# Fitting a minibinder to the loops of a peptidyl-tRNA hydrolase

How does a small helical protein hold on to a surface where greasy and charged side chains sit side by side? At this site on a peptidyl-tRNA hydrolase from Chironomini midges, one stretch of chain offers a leucine, a lysine and a tryptophan, while another sets a proline between glutamates. A binder has to cover the nonpolar parts without stranding the charges away from water or a partner.

The target sequence: MTLIQYIIVRKDLMKALKWNIGAVITQCCHAVAAINEMTRDNDELTKQYLSTENIDKMHKCVLGIENQEKLEELHKKLNDNGVISKLWIEQPENIPTCIALKPYEKESVQEYFKDLKLMR

The starting binder, 72 residues long: DEPLTEEELEFIVERARRILERAGGRDEIAVESVRHKYLANEADIEAFVRVARRSGDPRVAQLAEQILERSR

All structures and outcomes described here were computed, and none was measured.

At the start, the binder's Phe11 and Tyr38 lay against the target stretch from Leu17 to Trp19. The binder's Ile19, Arg22, Ile29 and Ser33 gathered around the target's Pro92 and Glu93, and its Lys37 reached both regions. A script chose the substitutions, and each trial was compared with the parent sequence, meaning the best design up to that point.

## The rim around the target's Leu17, Lys18 and Asn20

Trial 1 assessed L4K, and the predicted verdict was a gain. Leu4, in a loop near the binder's N-terminus, had made no lasting contact with the target, and the lysine only grazed the target's Asn20. A charged side chain may suit this peripheral spot better than a greasy one, though so faint a contact explains little. Lys4 entered the parent sequence.

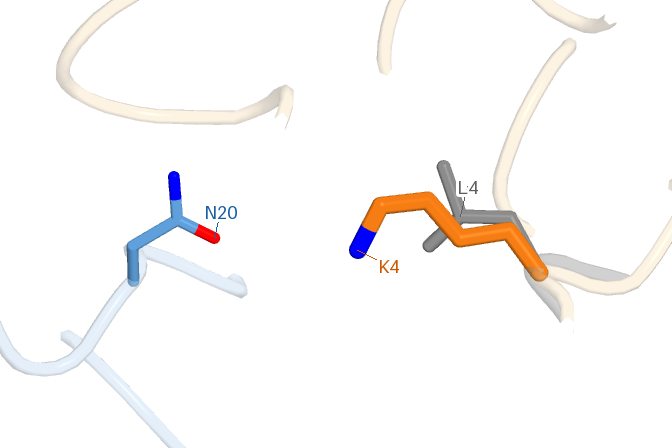
L4K beside the target's Asn20, with the old side chain in gray, the new one in orange and the target in blue. Only one of the repeated predictions is pictured each time, with dashes for its possible hydrogen bonds; the text goes by what most predictions agree on, which may be fewer bonds.

The F11Q and L39S variant of trial 2 was predicted to bind less avidly than the parent sequence. Phe11, on the binder's first helix, had rested against the target's Leu17 and Lys18, while Leu39, in a loop, had brushed Asn20. The variant could not be placed reliably on the target. Both substitutions traded a hydrophobic side chain for a polar one, so lost nonpolar contact is a plausible cause. Neither was kept.

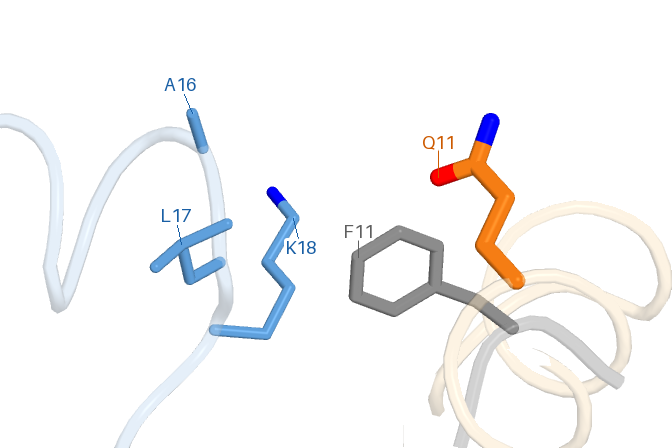
F11Q with the target's Ala16, Leu17 and Lys18.

For modelled binding, the combination of F11Y, L39N and A40I in trial 3 was harmful. Tyr11 kept the phenylalanine's contacts and added a hydrogen bond to the backbone of the target's Ala16. Asn39 still skimmed Asn20, but Ile40 lost the alanine's faint touch there, and the binder's Tyr38 lost a hydrogen bond it had been making to the target's Trp19. A new hydrogen bond need not pay for changes elsewhere, and the set was dropped.

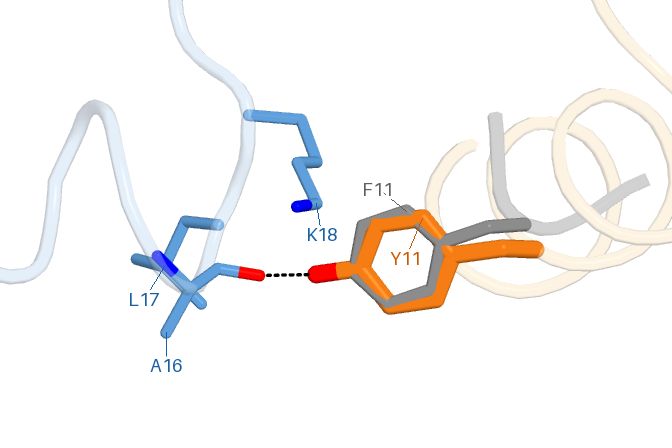
F11Y with the target's Ala16, Leu17 and Lys18.

## Where the binder's first two helices meet the target

With R15L, H36I and K37F, in trial 4, the binder was expected to bind far worse. No dependable arrangement of the complex emerged, and the parent sequence stood. On the second helix, Lys37 had formed salt bridges with the target's Glu90 and Glu93, lain against its Trp19 and Ala23, and hydrogen-bonded to Asn20 backbone to backbone. His36 had also contacted Asn20 and the target's Ala23, while Arg15, on the first helix, had lightly touched Leu17 and Ile95. Phenylalanine cannot pair with glutamates, which makes K37F a natural suspect among the three.

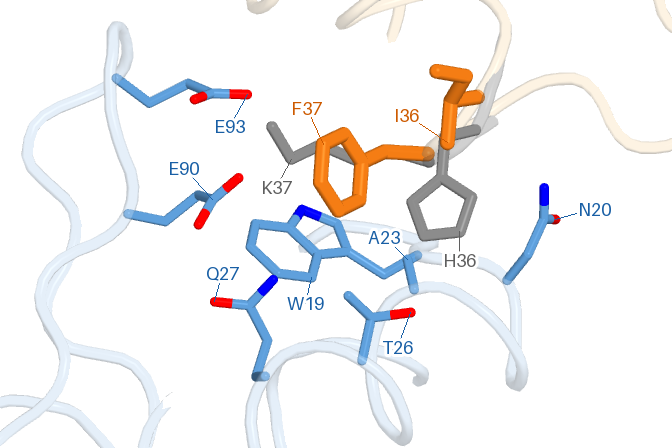
K37F and H36I with target residues including Trp19, Asn20, Glu90 and Glu93.

Predicted binding deteriorated after K4L, R15Q and A43P in trial 5. Restoring Leu4 removed the light contact with the target's Asn20, and the shorter Gln15 no longer reached Leu17 or Ile95. Position 43, in the third helix, had no regular contact either way, although proline can disturb a helix. Undoing the earlier gain might alone account for the result. All three were discarded.

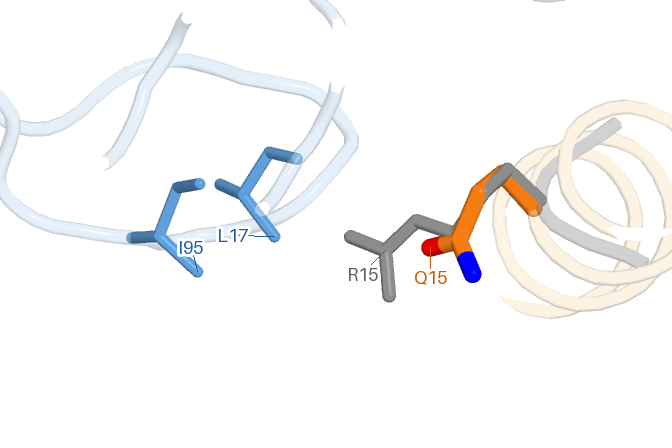
R15Q with the target's Leu17 and Ile95.

## The faces against the target's Lys18 and Pro92

My read on the prediction for R22G, I29V and Y38F, in trial 6, was a probable gain in affinity. Arg22, on the first helix, had lain against the target's Pro92 and Glu93 and hydrogen-bonded to the Glu93 backbone, whereas glycine merely grazed Pro92. Val29 kept the isoleucine's contact with that proline, and the binder's Ile19 now reached it too. Phe38 stayed against Lys18 and Trp19 without the tyrosine's hydrogen bond.

Smaller side chains may have let the binder settle around the proline ring. Whichever substitution mattered most, the lost hydrogen bonds proved dispensable in this combination, and all three were carried forward.

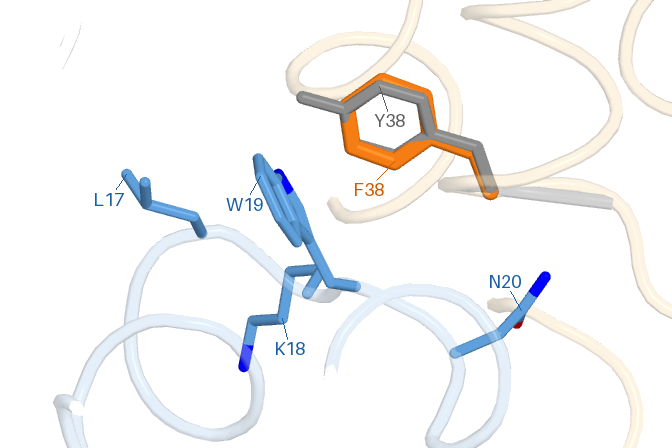
Y38F with the target's Leu17, Lys18, Trp19 and Asn20.

Trial 7 assessed F11V with E65R, and the computed verdict was a gain. Val11 held on to the target's Lys18 but gave up Leu17, which the binder's Arg15 now leaned against, while its Glu8 came to rest on Lys18. Elsewhere, His36 lost its backbone hydrogen bond to Asn20, and Lys37 drew back from close packing with Glu93. Removing the bulky ring may have let the first helix sit differently, but position 65, away from the interface on the fourth helix, could have contributed indirectly. Both joined the parent sequence.

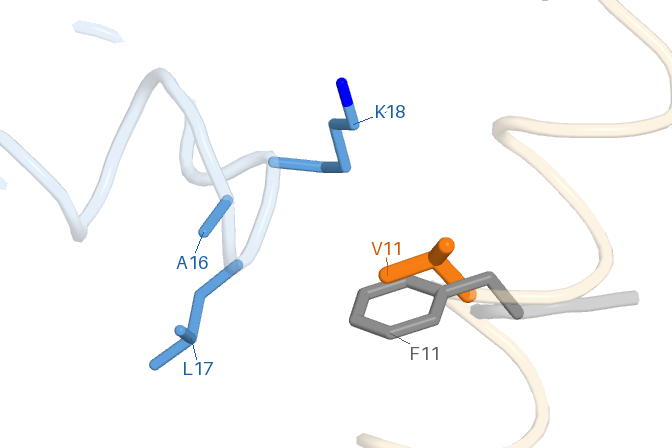
F11V with the target's Ala16, Leu17 and Lys18.

The I19A, A23V and R35K variant of trial 8 was expected to bind far less avidly than the parent sequence. The binder's Ile19 had covered the target's Pro92 and Glu93, its Ala23 had sat against Pro92 a helical turn later, and its Arg35 had just reached Asn20. The variant had no trustworthy placement and was rejected. Shrinking residue 19 could have left a gap, and enlarging residue 23 could have crowded the proline.

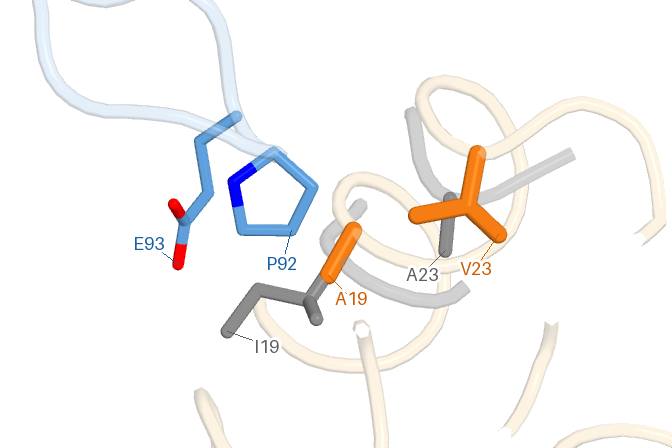
I19A and A23V with the target's Pro92 and Glu93.

For predicted binding, V11L, I19E and F38M in trial 9 were very harmful together. Leu11 still met the target's Lys18, but Met38 kept only Lys18 and let go of Trp19. Glu19 lost the isoleucine's hold on Pro92 and Glu93, perhaps repelled by the target's like charge. The binder's Ser33 gained contact and a hydrogen bond with Glu93, yet its Glu8, Ala23 and His36 all lost contacts. The set was not adopted.

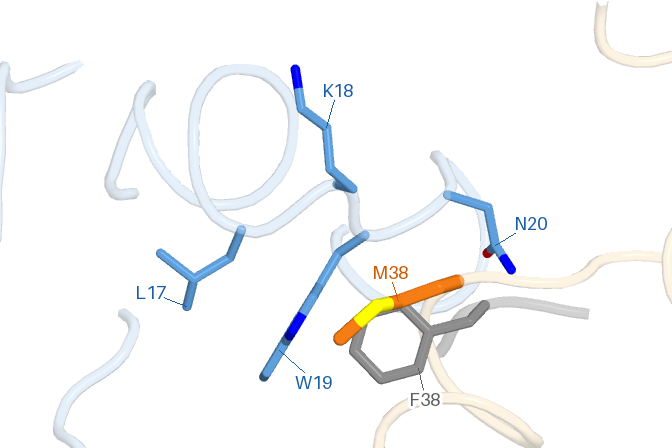
F38M with the target's Leu17, Lys18, Trp19 and Asn20.

## The target loop from Glu90 to Glu93

With E21A, H36R and L39F, in trial 10, the binder was predicted to bind better. His36 had been touching the target's Ala23 and hydrogen-bonding to its Thr26. Arginine exchanged those contacts for a salt bridge with Glu90, a partner suited to its long reach and positive charge. Position 21 remained off the interface, and Phe39 only brushed Asn20, as leucine had. The salt bridge is the most visible explanation, though it was not tested alone. All three passed into the parent sequence.

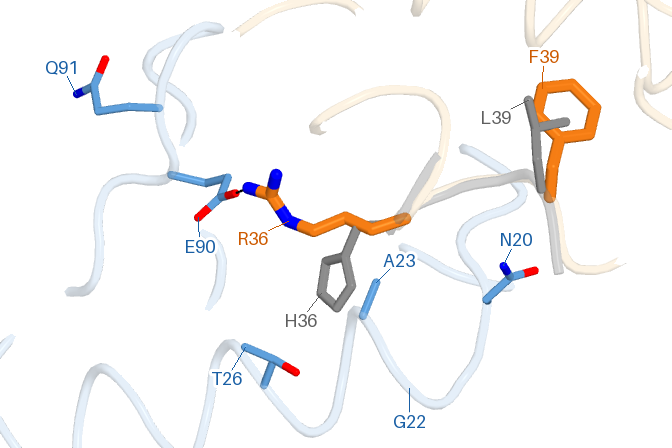
H36R and L39F with target residues including Asn20, Ala23, Thr26 and Glu90.

Modelled binding deteriorated sharply after I12T, I19K and A23G in trial 11, and the complex could not be modelled with confidence. On the binder's first helix, Ile12 had skimmed the target's Lys18, while Ile19 and Ala23 had enclosed Pro92. Lysine might seem a good match for nearby Glu93, but it replaced a branched hydrophobic group just as glycine removed the alanine's methyl. That probably left the proline poorly covered. The parent sequence was retained.

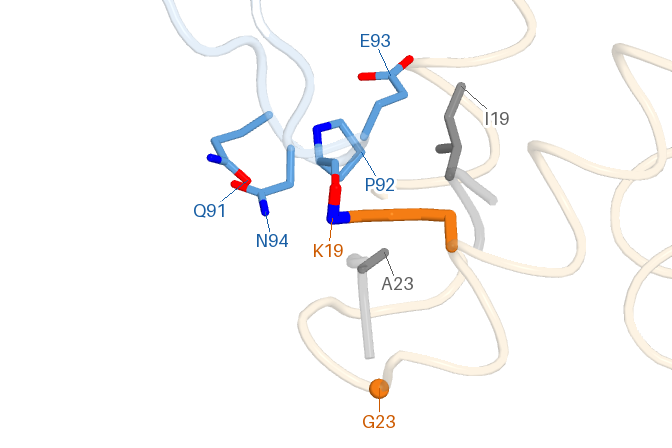
I19K and A23G with the target's Gln91, Pro92, Glu93 and Asn94.

My read on the prediction for E8Y, I19Y and A40M, in trial 12, was a probable large loss in affinity. The new contacts looked attractive. Tyr8 stayed against the target's Lys18 and hydrogen-bonded to its backbone, Tyr19 kept Pro92 and Glu93 while hydrogen-bonding to the latter, and Met40 settled against Asn20. The binder's Lys37 also gained a backbone hydrogen bond to Asn20.

However, the binder's Val11, Arg15 and Ala23 lost their contacts with Lys18, Leu17 and Pro92, respectively. The bulky rings may have propped the first helix away from the target. The substitutions were set aside.

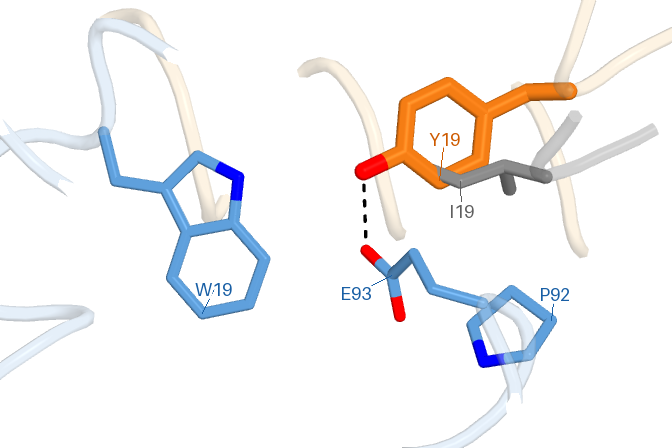
I19Y with the target's Trp19, Pro92 and Glu93.

## Around the target's Leu17 and Trp19

Trial 13 assessed R15A alone, and the predicted verdict was a loss. The binder's Arg15 had rested on the target's Leu17, which alanine failed to reach. With nothing else changed, the loss belongs to this position. Arginine's hydrocarbon stem can cover a leucine while its charged tip stays in water, which may explain its value here. Arg15 stayed.

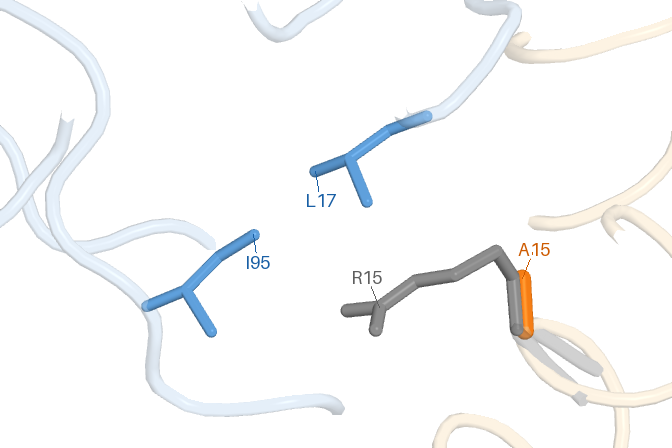
R15A with the target's Leu17 and Ile95.

The G22T, R36K and F38I variant of trial 14 was predicted to bind far less avidly than the parent sequence. The binder's Gly22 had been close to the target's Pro92, Arg36 had paired with Glu90, and Phe38 had lain across Lys18 and Trp19. With no reliable model of the complex, any cause is conjecture: threonine adds bulk, lysine has less reach than arginine, and isoleucine lacks a flat aromatic face. None was kept.

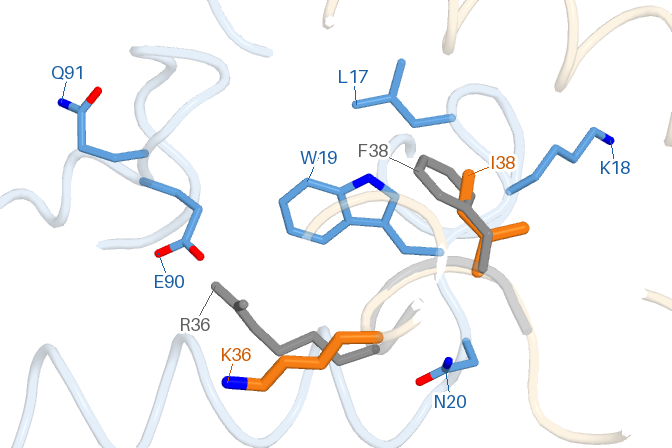
F38I and R36K with target residues including Lys18, Trp19 and Glu90.

For computed binding, V11Q, S33M and K37M in trial 15 were severely harmful as a group. The binder's Val11 had contacted the target's Lys18, and Ser33 had lightly touched the stretch from Gln91 to Glu93. Methionine resembles the stem of Lys37 but cannot reproduce its salt bridges to Glu90 and Glu93, and it may also have been too large at position 33. The variant found no convincing position on the target and was dropped.

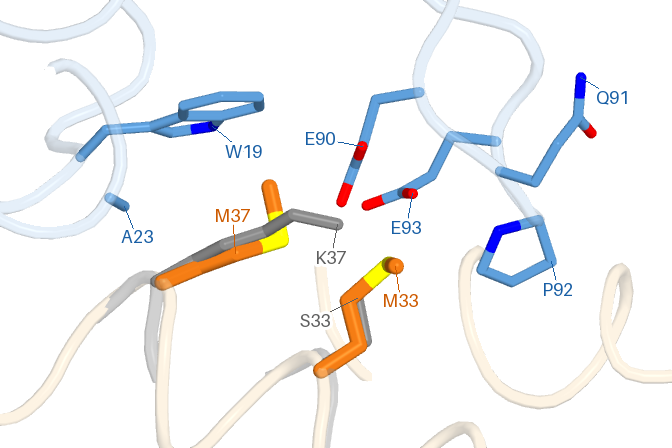
K37M and S33M with target residues including Trp19, Glu90, Pro92 and Glu93.

With R15W, K37N and F38I, in trial 16, the binder was expected to bind far worse. Its placement was again too uncertain to reveal new contacts. These substitutions replaced the arginine on the target's Leu17 and both binder side chains against Trp19. Asparagine is short and neutral, so it presumably could not bridge to the glutamates as Lys37 had. The parent sequence was left unchanged.

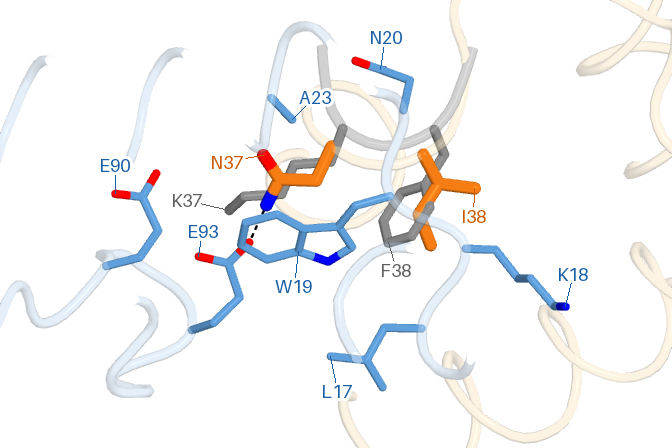
K37N and F38I with target residues including Lys18, Trp19, Glu90 and Glu93.

## What this target wants from a binder

The best design came from trial 10 and carried L4K, F11V, E21A, R22G, I29V, H36R, Y38F, L39F and E65R. It had a confidently modelled interface and was predicted to bind far better than the starting binder.

Its sequence: DEPKTEEELEVIVERARRILAGAGGRDEVAVESVRRKFFANEADIEAFVRVARRSGDPRVAQLARQILERSR

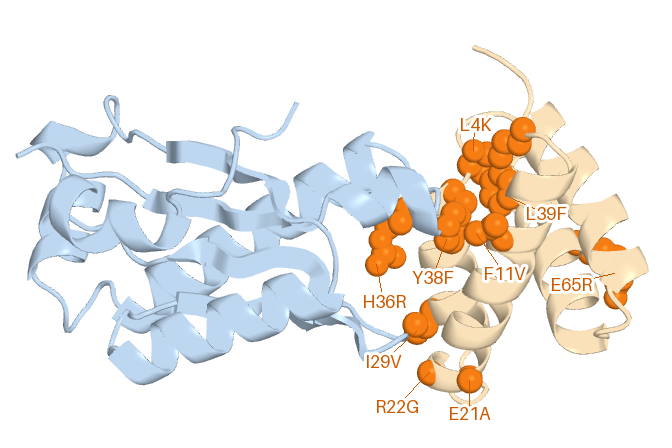
The final complex, with the target in pale blue, the binder in pale orange and side chains that differ from the start as orange spheres.

The predictions favor compact, nonpolar cover for the target's Pro92, supplied by the binder's Ile19, Ala23 and Val29, with little bulk at position 22. For Glu90 and Glu93, they favor long, positive side chains: Lys37 paired with both, and Arg36 with Glu90. Along the other target stretch, they favor an aromatic ring at binder position 38 against Lys18 and Trp19, Val11 and Glu8 against Lys18, and arginine's long reach from position 15 to Leu17.

They argue against cutting back Arg15, removing the charge at position 37, losing the ring at 38, or putting a tiny, charged or aromatic side chain at 19. Only the first of these was tested alone, so the others are inferences from grouped substitutions. Across the site, the predictions favor preserving close fit and charge pairing over adding hydrogen bonds at their expense.